# Reading a Minibinder Interface, One Substitution at a Time

The target is an antibiotic biosynthesis monooxygenase from Gammaproteobacteria, possibly one domain of a larger protein. The binder is a 94-residue minibinder built largely from helices.

Target sequence: MIYVTAELQIKPEVDLIQAKQQIQTFCSDMESEVGCVQATATYDVEDERRVILWERYQDQAAIEAHFAMPHTQAFIALGLTELVKATNSRF

Starting binder: SEELIKKAEELGERIRKIMKRKGVEMSEKAAFIMLLYYAKAGLAEEIISKYVKERFDFYKDKSEEELEKLIEENKSFREINVIIYALAQKVANQ

Co-folded model of the target and the binder:
């Protein structure tokens, strides 16, 4: 089991309500990946445009597959966010 | 196996064409990685997402043609992913 935190920044020109809706849909789509056990979005209490995605994957191959998925490509193409930092960890 | 790799390449290309008609661009490499992973996961007894476990039985007995049509018609990536997994399993077990 690999745990991932992905910190995203919602771009200033993007509507916040739209961005949150699309991020929530993306997380729901991620949980339909065979190897993704969890995808949960939380928002920084001091800046709702700073997002932390809490993710869990079966293994490294599941993470590679995640980046190959159609929903991942579609989400990136929306251009709503930038990746600030991602950290992979395990017990 | 070489046979599984070839099947993943062929199915990956079919899925990539369907996704392109739906407005989603996928590279050949991405489609192959996805399909190979799903085919291998279906052959191994691995921990899979709760959503896939709940929905897989609905699709597992449908034909390849019916599954591909459902992918084309569906607007939800959640269901599309389960359908792609069911299709990958079916092809891998031929």
């Amino acid at each position: 089991m690999i745990y991932v935190t992905a910190e995203l920044q919602i771009k200033p020109e993007v509507d916040l309500i739209q961005a949150k809706q699309q991020i929530q849909t993306f997380c729901s789509d991620m949980e339909s990946e065979v190897g993704c056990v969890q995808a949960t979005a939380t928002y920084d209490v001091e800046d709702e445009r700073r997002v932390i995605l809490w993710e869990r994957y079966q293994d490294q191959a599941a993470i590679e597959a995640h980046f190959a998925m159609p929903h991942t490509q579609a989400f990136i193409a929306l251009g709503l966010t930038e990746l600030v930092k991602a950290t992979n960890s395990r017990f | 196996s070489e046979e599984l790799i070839k099947k993943a390449e062929e199915l990956g290309e079919r899925i990539r064409k369907i996704m392109k008609r739906k407005g989603v661009e996928m590279s050949e490499k991405a489609a192959f990685i996805m399909l190979l992973y799903y085919a291998k996961a279906g052959l191994a007894e691995e921990i899979i997402s709760k959503y896939v476990k709940e929905r897989f039985d609905f699709y597992k007995d449908k034909s390849e043609e019916e599954l591909e049509k459902l992918i084309e018609e569906n607007k939800s990536f959640r269901e599309i992913n389960v359908i792609i997994y069911a299709l990958a399993q079916k092809v891998a077990n031929q």

The binder sits against two helical stretches of the target and the loops beside them. One stretch, S28 to S32, offers small polar and acidic residues and runs into the loop E33 to C36. The other, from A61 to A74, offers a row of alanines, then M69, P70 and H71. Q58 and D59 lie on a loop nearby.

Every structure and every verdict below is computed, not measured: a structure prediction model judges how well each variant's interface holds together. Each mutant is compared with the parent sequence, the best design so far, and replaces it only if predicted to bind better.

## 1. I33E, V52N and N81R

Are I33E, V52N and N81R, made together, harmful or helpful? Harmful, apparently: the mutant is predicted to bind far worse, so the parent sequence stays. In the parent, I33 on helix 2 packs against the target's E64 and A68, V52 on helix 3 covers S32 and V34, and N81 on helix 5 hydrogen-bonds to S32 and H71. The model finds no reliable placement for the mutant, so its new contacts can't be read. One likely problem is charge, since I33E puts an acid beside the target's own E64.

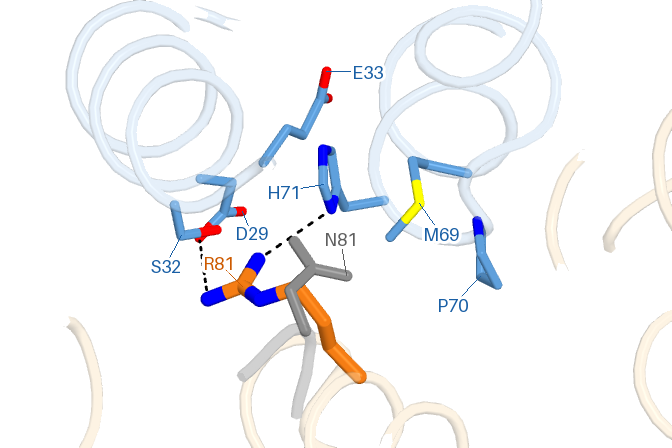
N81R on the binder, with the old side chain in gray, the new one in orange and target residues including S32, P70 and H71 in blue. Here and below, any dashes link polar atoms that lie close in one sampled model; the text counts only contacts that most of the models share.

## 2. M19Y, Y37F and R78M

Is the mutant carrying M19Y, Y37F and R78M an improvement over the parent sequence? No, it is a step backward, with binding predicted to be worse, and the parent is kept. Y19, on helix 1, still covers the target's P70, though the binder's M34 loses its own contact there. F37, on helix 2, keeps A61, A62 and A65 and also reaches V34 and G35. M78, on helix 5, still lies against S28, D29 and S32, but the arginine's hydrogen bond to S28 is gone. That loss may matter, as methionine's side chain is nonpolar, but the three substitutions can't be separated.

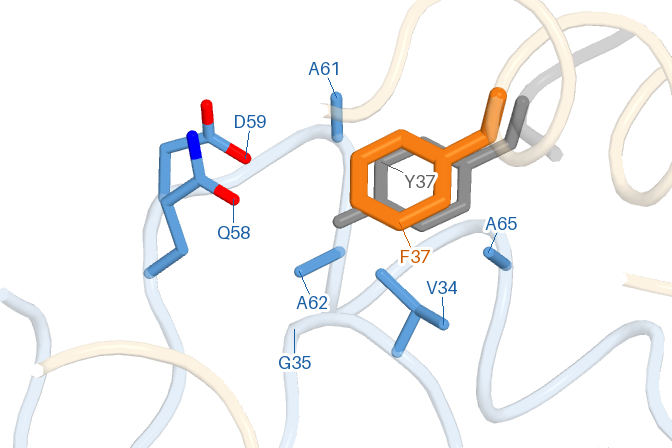
Y37F on the binder, beside the target's V34, G35, A61, A62 and A65.

## 3. M34Q and Y37M

How does the mutant with M34Q and Y37M stack up against the parent sequence? Well behind it: predicted binding is far worse, and the parent carries on. Both residues sit on helix 2. M34 rests on the target's M69 and P70, while Y37 lies across A61, A62 and A65. With both changed, the model offers no dependable pose. A plausible reason is that glutamine brings a polar group to a greasy patch that suited methionine, though the loss of the tyrosine ring could count as much.

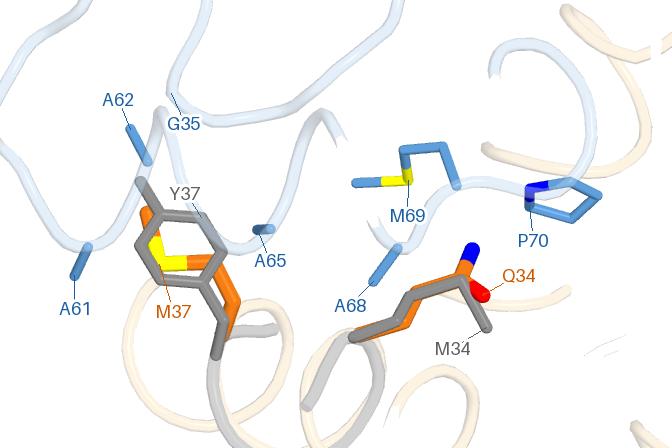
M34Q and Y37M on the binder, near the target's A61, A62, A65, M69 and P70.

## 4. M19Y, V52I and Y85M

How would you characterise the impact of M19Y, V52I and Y85M on the bound state? It is destabilised, by a large margin in the prediction, and the parent sequence remains in place. The direct contacts barely change: Y19 still covers the target's P70, I52 still packs on S32 and V34, and M85, on helix 5, still meets V34. The differences lie next door, where the binder's M34 loses P70, Y37 loses A65, and I33 swaps A68 for A65. These small shifts don't fully explain so large a drop.

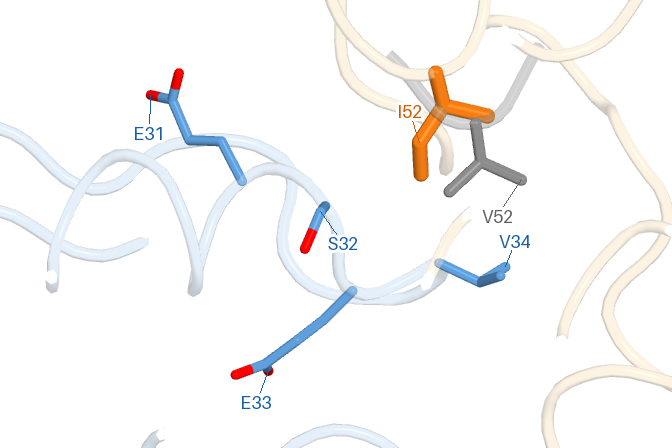
V52I on the binder, facing the target's S32 and V34.

## 5. I47V and R78S

Are I47V and R78S harmful or helpful as a pair? Harmful, apparently, with binding predicted to be far worse; the parent sequence is retained. I47 sits on a loop and only grazes the target's V34 and Q58, and V47 does much the same, with a light touch on G35 too. R78 has more to lose. The arginine hydrogen-bonds to S28 and packs along S28, D29 and S32, whereas S78 keeps only a hydrogen bond to D29. The whole pose moves, and the binder's N81 loses its hydrogen bond to H71. Serine is probably too short to replace arginine's reach.

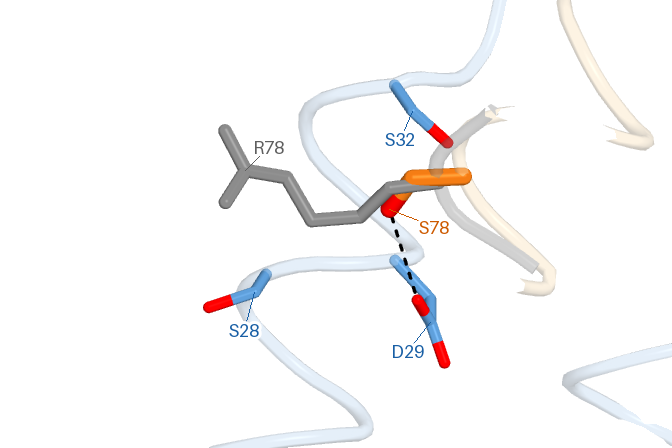
R78S on the binder, next to the target's S28, D29 and S32.

## 6. M26L, A30S and Q89E

Is the mutant with M26L, A30S and Q89E an improvement over the parent sequence? Yes, an improvement: it is predicted to bind better, and all three substitutions carry forward into a new parent. L26, on a loop, keeps the target's P70 and adds Q73. S30, on helix 2, still packs on A68, a spot where a small side chain fits. E89, towards the end of helix 5, has no steady target contact, and neither did the glutamine. Elsewhere, the binder's I48 now packs on G35, and N81 gains a hydrogen bond to the backbone of D29. Which substitution deserves the credit is unknown.

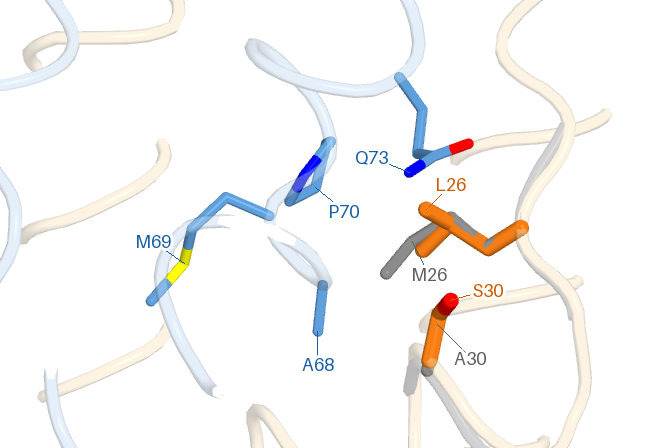
M26L and A30S on the binder, near the target's A68, P70 and Q73.

## 7. E46D and R78Q

How does the mutant with E46D and R78Q stack up against the new parent sequence? Far behind it, by the model's estimate, so the parent is unchanged. E46 is a loop residue that only brushes the target's V34 and Q58. R78 is busier, with a hydrogen bond to S28, packing on S32, and backbone hydrogen bonds to D29 and S32. The mutant gets no trustworthy pose. Glutamine is polar but shorter than arginine and uncharged, which may be why it is a poor stand-in beside the acidic D29.

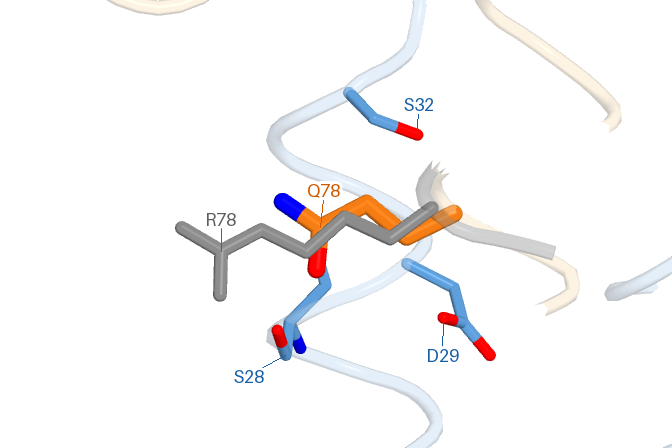
R78Q on the binder, laid onto the earlier design's pose, with the target's S28, D29 and S32.

## 8. I48V and Y85L

How would you characterise the impact of I48V and Y85L on the bound state? It is destabilised, with binding predicted to be worse, and the parent sequence holds. V48, on a loop, keeps its paired backbone hydrogen bonds with the target's V34 and its packing on G35 and V37, but gives up Q58. L85 still packs on V34. Around them, the binder's V52 loses V34 and N81 loses its hydrogen bond to the backbone of D29. Leucine lacks tyrosine's ring and hydroxyl, which may weaken the area around V34, but the pair leaves the blame open.

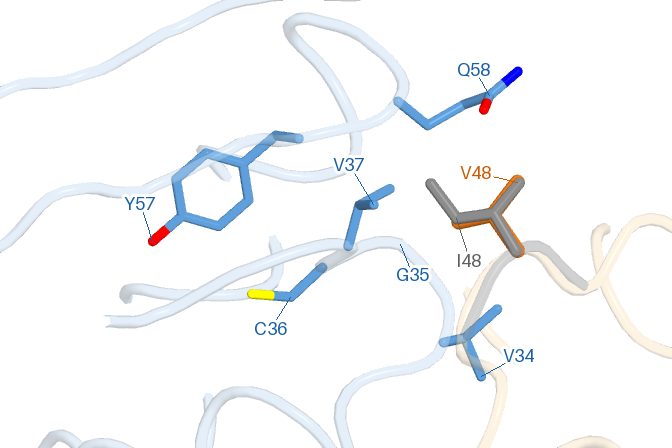
I48V on the binder, beside the target's V34, G35, V37 and Q58.

## 9. Y37L, F77R and I84Y

Are Y37L, F77R and I84Y harmful or helpful together? Harmful, apparently, and predicted to be so by a wide margin; the parent sequence stands. Y37 spreads over the target's V34, G35, A61, A62 and A65. F77, on helix 5, packs on D29, P70, H71 and A74, while I84 further along merely skims P70. No convincing pose emerges for the mutant. The likeliest strain is at F77, where a flat aromatic ring gives way to a charged chain on a partly greasy surface.

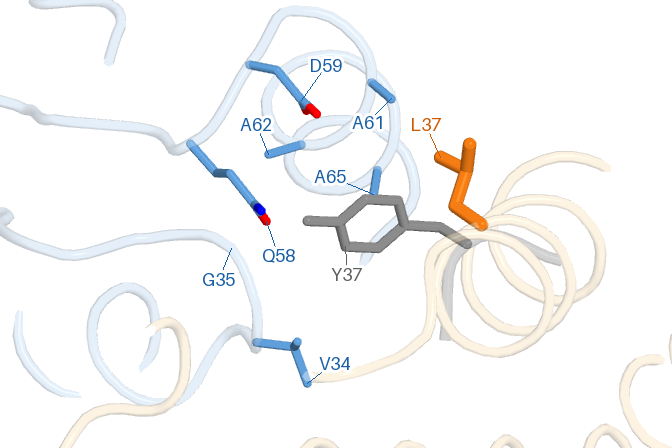
Y37L on the binder, laid onto the earlier design's pose, with the target's V34, G35, A61, A62 and A65.

## 10. S30R and I47M

Is the mutant with S30R and I47M an improvement over the parent sequence? No, it's a step backward, and a large one in the prediction, so nothing carries forward. S30 packs on the target's A68 from helix 2, and I47 packs on V34 from its loop. The model can't place the mutant with any confidence. Arginine is much bulkier than serine, so crowding against A68 is a reasonable suspicion, though I47M may contribute.

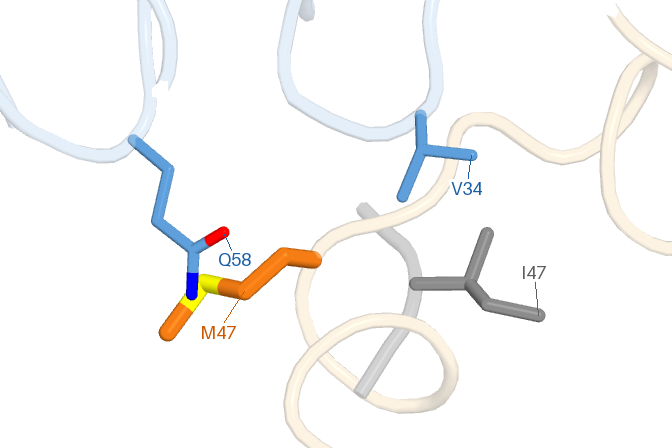
I47M on the binder, laid onto the earlier design's pose, near the target's V34 and Q58.

## 11. Y37W, I47T and F77W

How does the mutant with Y37W, I47T and F77W stack up against the parent sequence? Far behind it, as modelled, and the parent remains. W37 holds the target's A61, A62 and A65 but loses V34 and G35. T47 now only skims V34. W77 keeps every contact the phenylalanine had: D29, P70, H71 and A74. The binder's S49 loses its paired backbone hydrogen bonds with V34, and N81 loses its bond to the backbone of D29. Tryptophan's extra size may push neighbours out of place, even where aromatic contact survives.

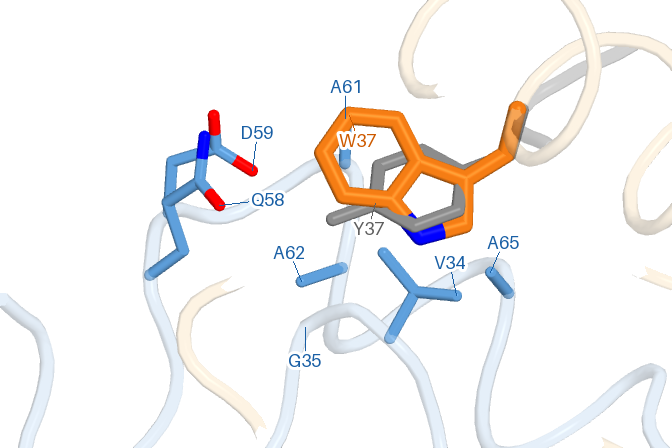
Y37W on the binder, beside the target's V34, G35, A61, A62 and A65.

## 12. I33M, Y51N and Y85W

How would you characterise the impact of I33M, Y51N and Y85W on the bound state? It is destabilised, with worse binding predicted, and the parent sequence is kept. M33 only lightly touches the target's E64 and A68, where isoleucine packed firmly. N51, on helix 3, loses S32 altogether, perhaps because asparagine is much smaller than tyrosine. W85 still packs on V34. The binder's Y37 loses G35, and I48 gains packing on V34 but gives up G35 and its paired backbone hydrogen bonds with V34.

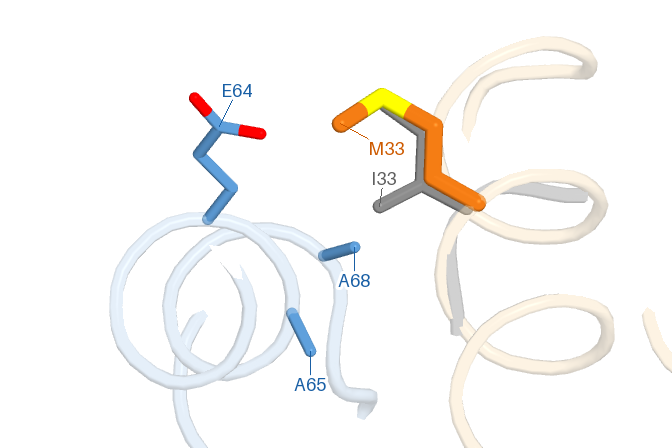
I33M on the binder, near the target's E64, A65 and A68.

## 13. L26F, F77I and I84V

Are L26F, F77I and I84V harmful or helpful? Harmful, apparently: predicted binding is far worse, and the parent sequence continues. L26 packs on the target's P70 and Q73, F77 covers D29, P70, H71 and A74, and I84 makes only a glancing contact with P70. The mutant has no pose worth interpreting. Isoleucine is greasy like phenylalanine but has no aromatic ring, a plausible loss beside P70 and H71, though L26F could also be at fault.

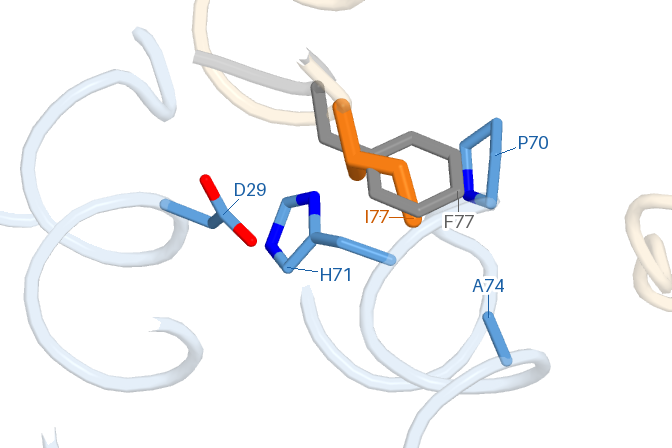
F77I on the binder, laid onto the earlier design's pose, with the target's D29, P70, H71 and A74.

## 14. E46S, V52L and K60A

Is the mutant with E46S, V52L and K60A an improvement over the parent sequence? No, it's a step backward, predicted to bind far worse, and the parent stays put. L52 still packs on the target's S32 and V34. S46 loses the light touch that E46 had on V34 and Q58, and residue 60, on helix 3, has no steady contact either way. The clearest damage is at the binder's I48, which loses its paired backbone hydrogen bonds with V34 and its packing on G35 and V37. The contacts don't show which substitution causes this.

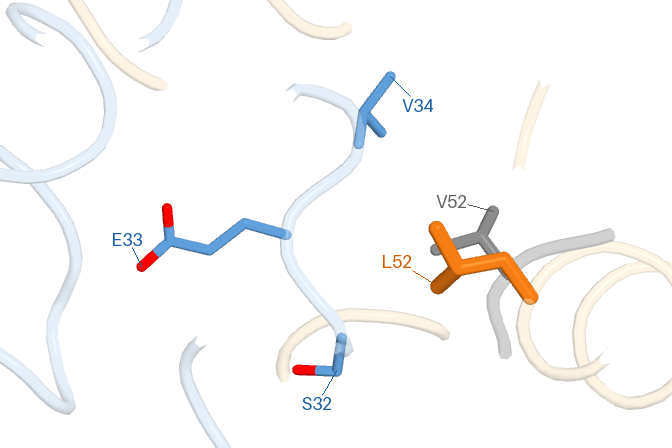
V52L on the binder, facing the target's S32, E33 and V34.

## 15. L26I and R78Y

How does the mutant with L26I and R78Y stack up against the parent sequence? Far behind it in predicted binding, so the parent is untouched. L26 packs on the target's P70 and Q73. R78 hydrogen-bonds to S28, packs on S32, and uses its backbone to bond with D29 and S32. No usable pose comes back. Tyrosine is large but carries no positive charge, which may cost it near D29; the role of L26I can't be told apart.

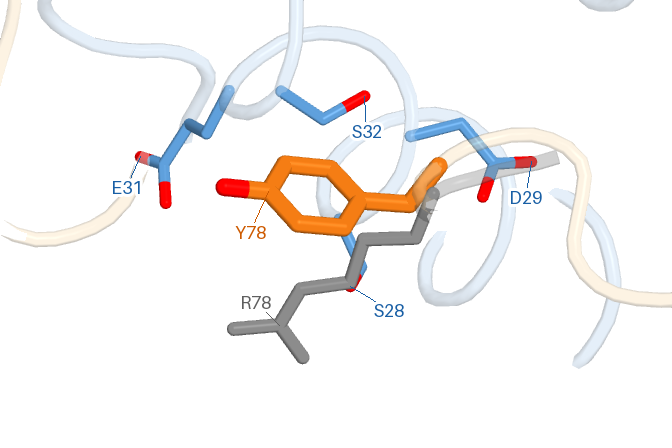
R78Y on the binder, laid onto the earlier design's pose, near the target's S28, D29, E31 and S32.

## 16. E25Y and F77I

How would you characterise the impact of E25Y and F77I on the bound state? It is strongly destabilised, according to the model, and the parent sequence is retained. E25 is a loop residue that barely meets the target's Q73, whereas F77 is in close contact with D29, P70, H71 and A74. Once more the mutant's pose is too uncertain to read. Losing the aromatic ring at 77 is the likelier cause, given how little E25 touches, but that remains an inference.

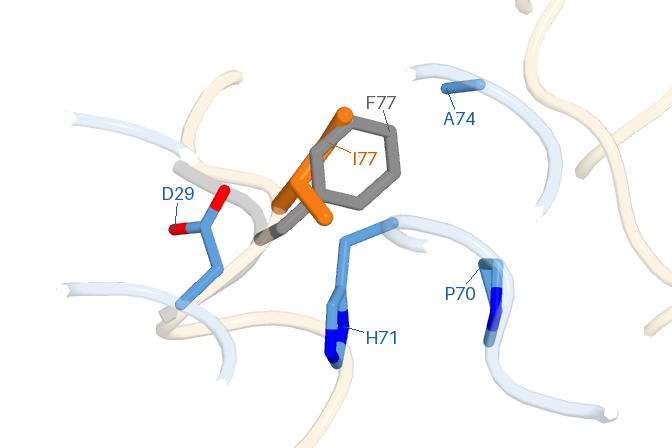
F77I on the binder, laid onto the earlier design's pose, alongside the target's D29, P70, H71 and A74.

## 17. K20E and I48V

Are K20E and I48V harmful or helpful? Helpful, apparently: the mutant is predicted to bind better, and both substitutions are carried forward. Residue 20, on helix 1, has no steady target contact as lysine or as glutamate. V48 keeps its paired backbone hydrogen bonds with the target's V34 and its packing on G35, V37 and Q58, and adds C36. The binder's L26 loses Q73 but not P70. Valine is slightly smaller than isoleucine and may settle more closely here, though K20E could share the credit in a way the contacts don't show.

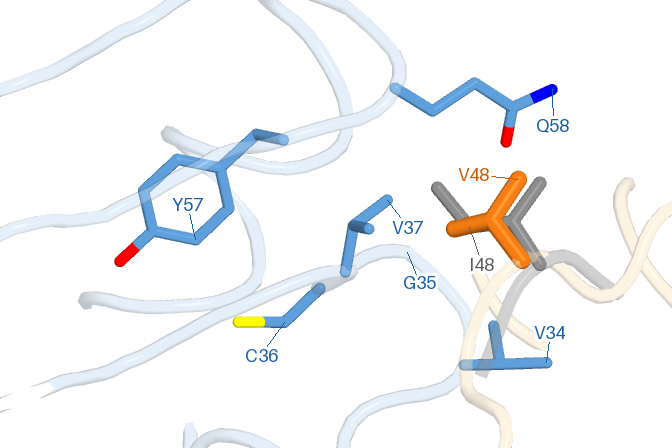
I48V on the binder, beside the target's V34, G35, C36, V37 and Q58.

## The design that comes out ahead

The last mutant is the overall best. It differs from the starting binder by K20E, M26L, A30S, I48V and Q89E. It is predicted to bind better than the start, with a confidently modelled interface, but whether it binds in reality is unknown.

Final binder: SEELIKKAEELGERIRKIMERKGVELSEKSAFIMLLYYAKAGLAEEIVSKYVKERFDFYKDKSEEELEKLIEENKSFREINVIIYALAEKVANQ

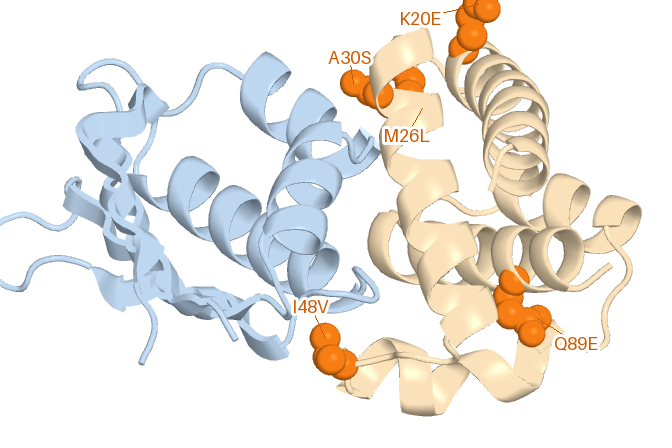
The whole final complex, with the target in pale blue, the binder in pale orange and the side chains that differ from the start as orange spheres.

## What this target wants from a binder

The predictions favor an aromatic side chain at binder position 77, over the target's D29, P70, H71 and A74. Phenylalanine is the one to keep: arginine, isoleucine and even tryptophan all appear in mutants that fall far behind. Position 37 tells a similar story. Tyrosine suits the alanine row, A61, A62 and A65, while phenylalanine, methionine, leucine and tryptophan all sit in losing combinations.

Position 78 favors arginine, which is long, charged and able to hydrogen-bond to S28 near the acidic D29. Methionine, serine, glutamine and tyrosine all come with losses. N81 complements it with hydrogen bonds to S32 and H71; its only replacement, arginine, arrives in a failing trio.

Around the target's V34, the predictions favor modest greasy side chains and an undisturbed backbone pairing. Valine at 52 outlasts asparagine, isoleucine and leucine, and tyrosine at 85 outlasts methionine, leucine and tungsten-sized tryptophan. Position 48 is more forgiving: valine appears in one losing pair and one winning pair, so its partners matter.

Against A68, M69 and P70, the favored pattern is isoleucine at 33, methionine at 34, leucine at 26 and something small at 30. It seems wise to avoid an acid near E64, a polar group over M69 and P70, or a bulky charge against A68.

All of this keeps its doubt. No substitution was tried alone, so each lesson is a lean, strongest where several different partners lead to the same result, as at positions 37, 77 and 78. The gains that came with K20E and Q89E, which touch nothing steadily, are a reminder that contacts don't explain everything.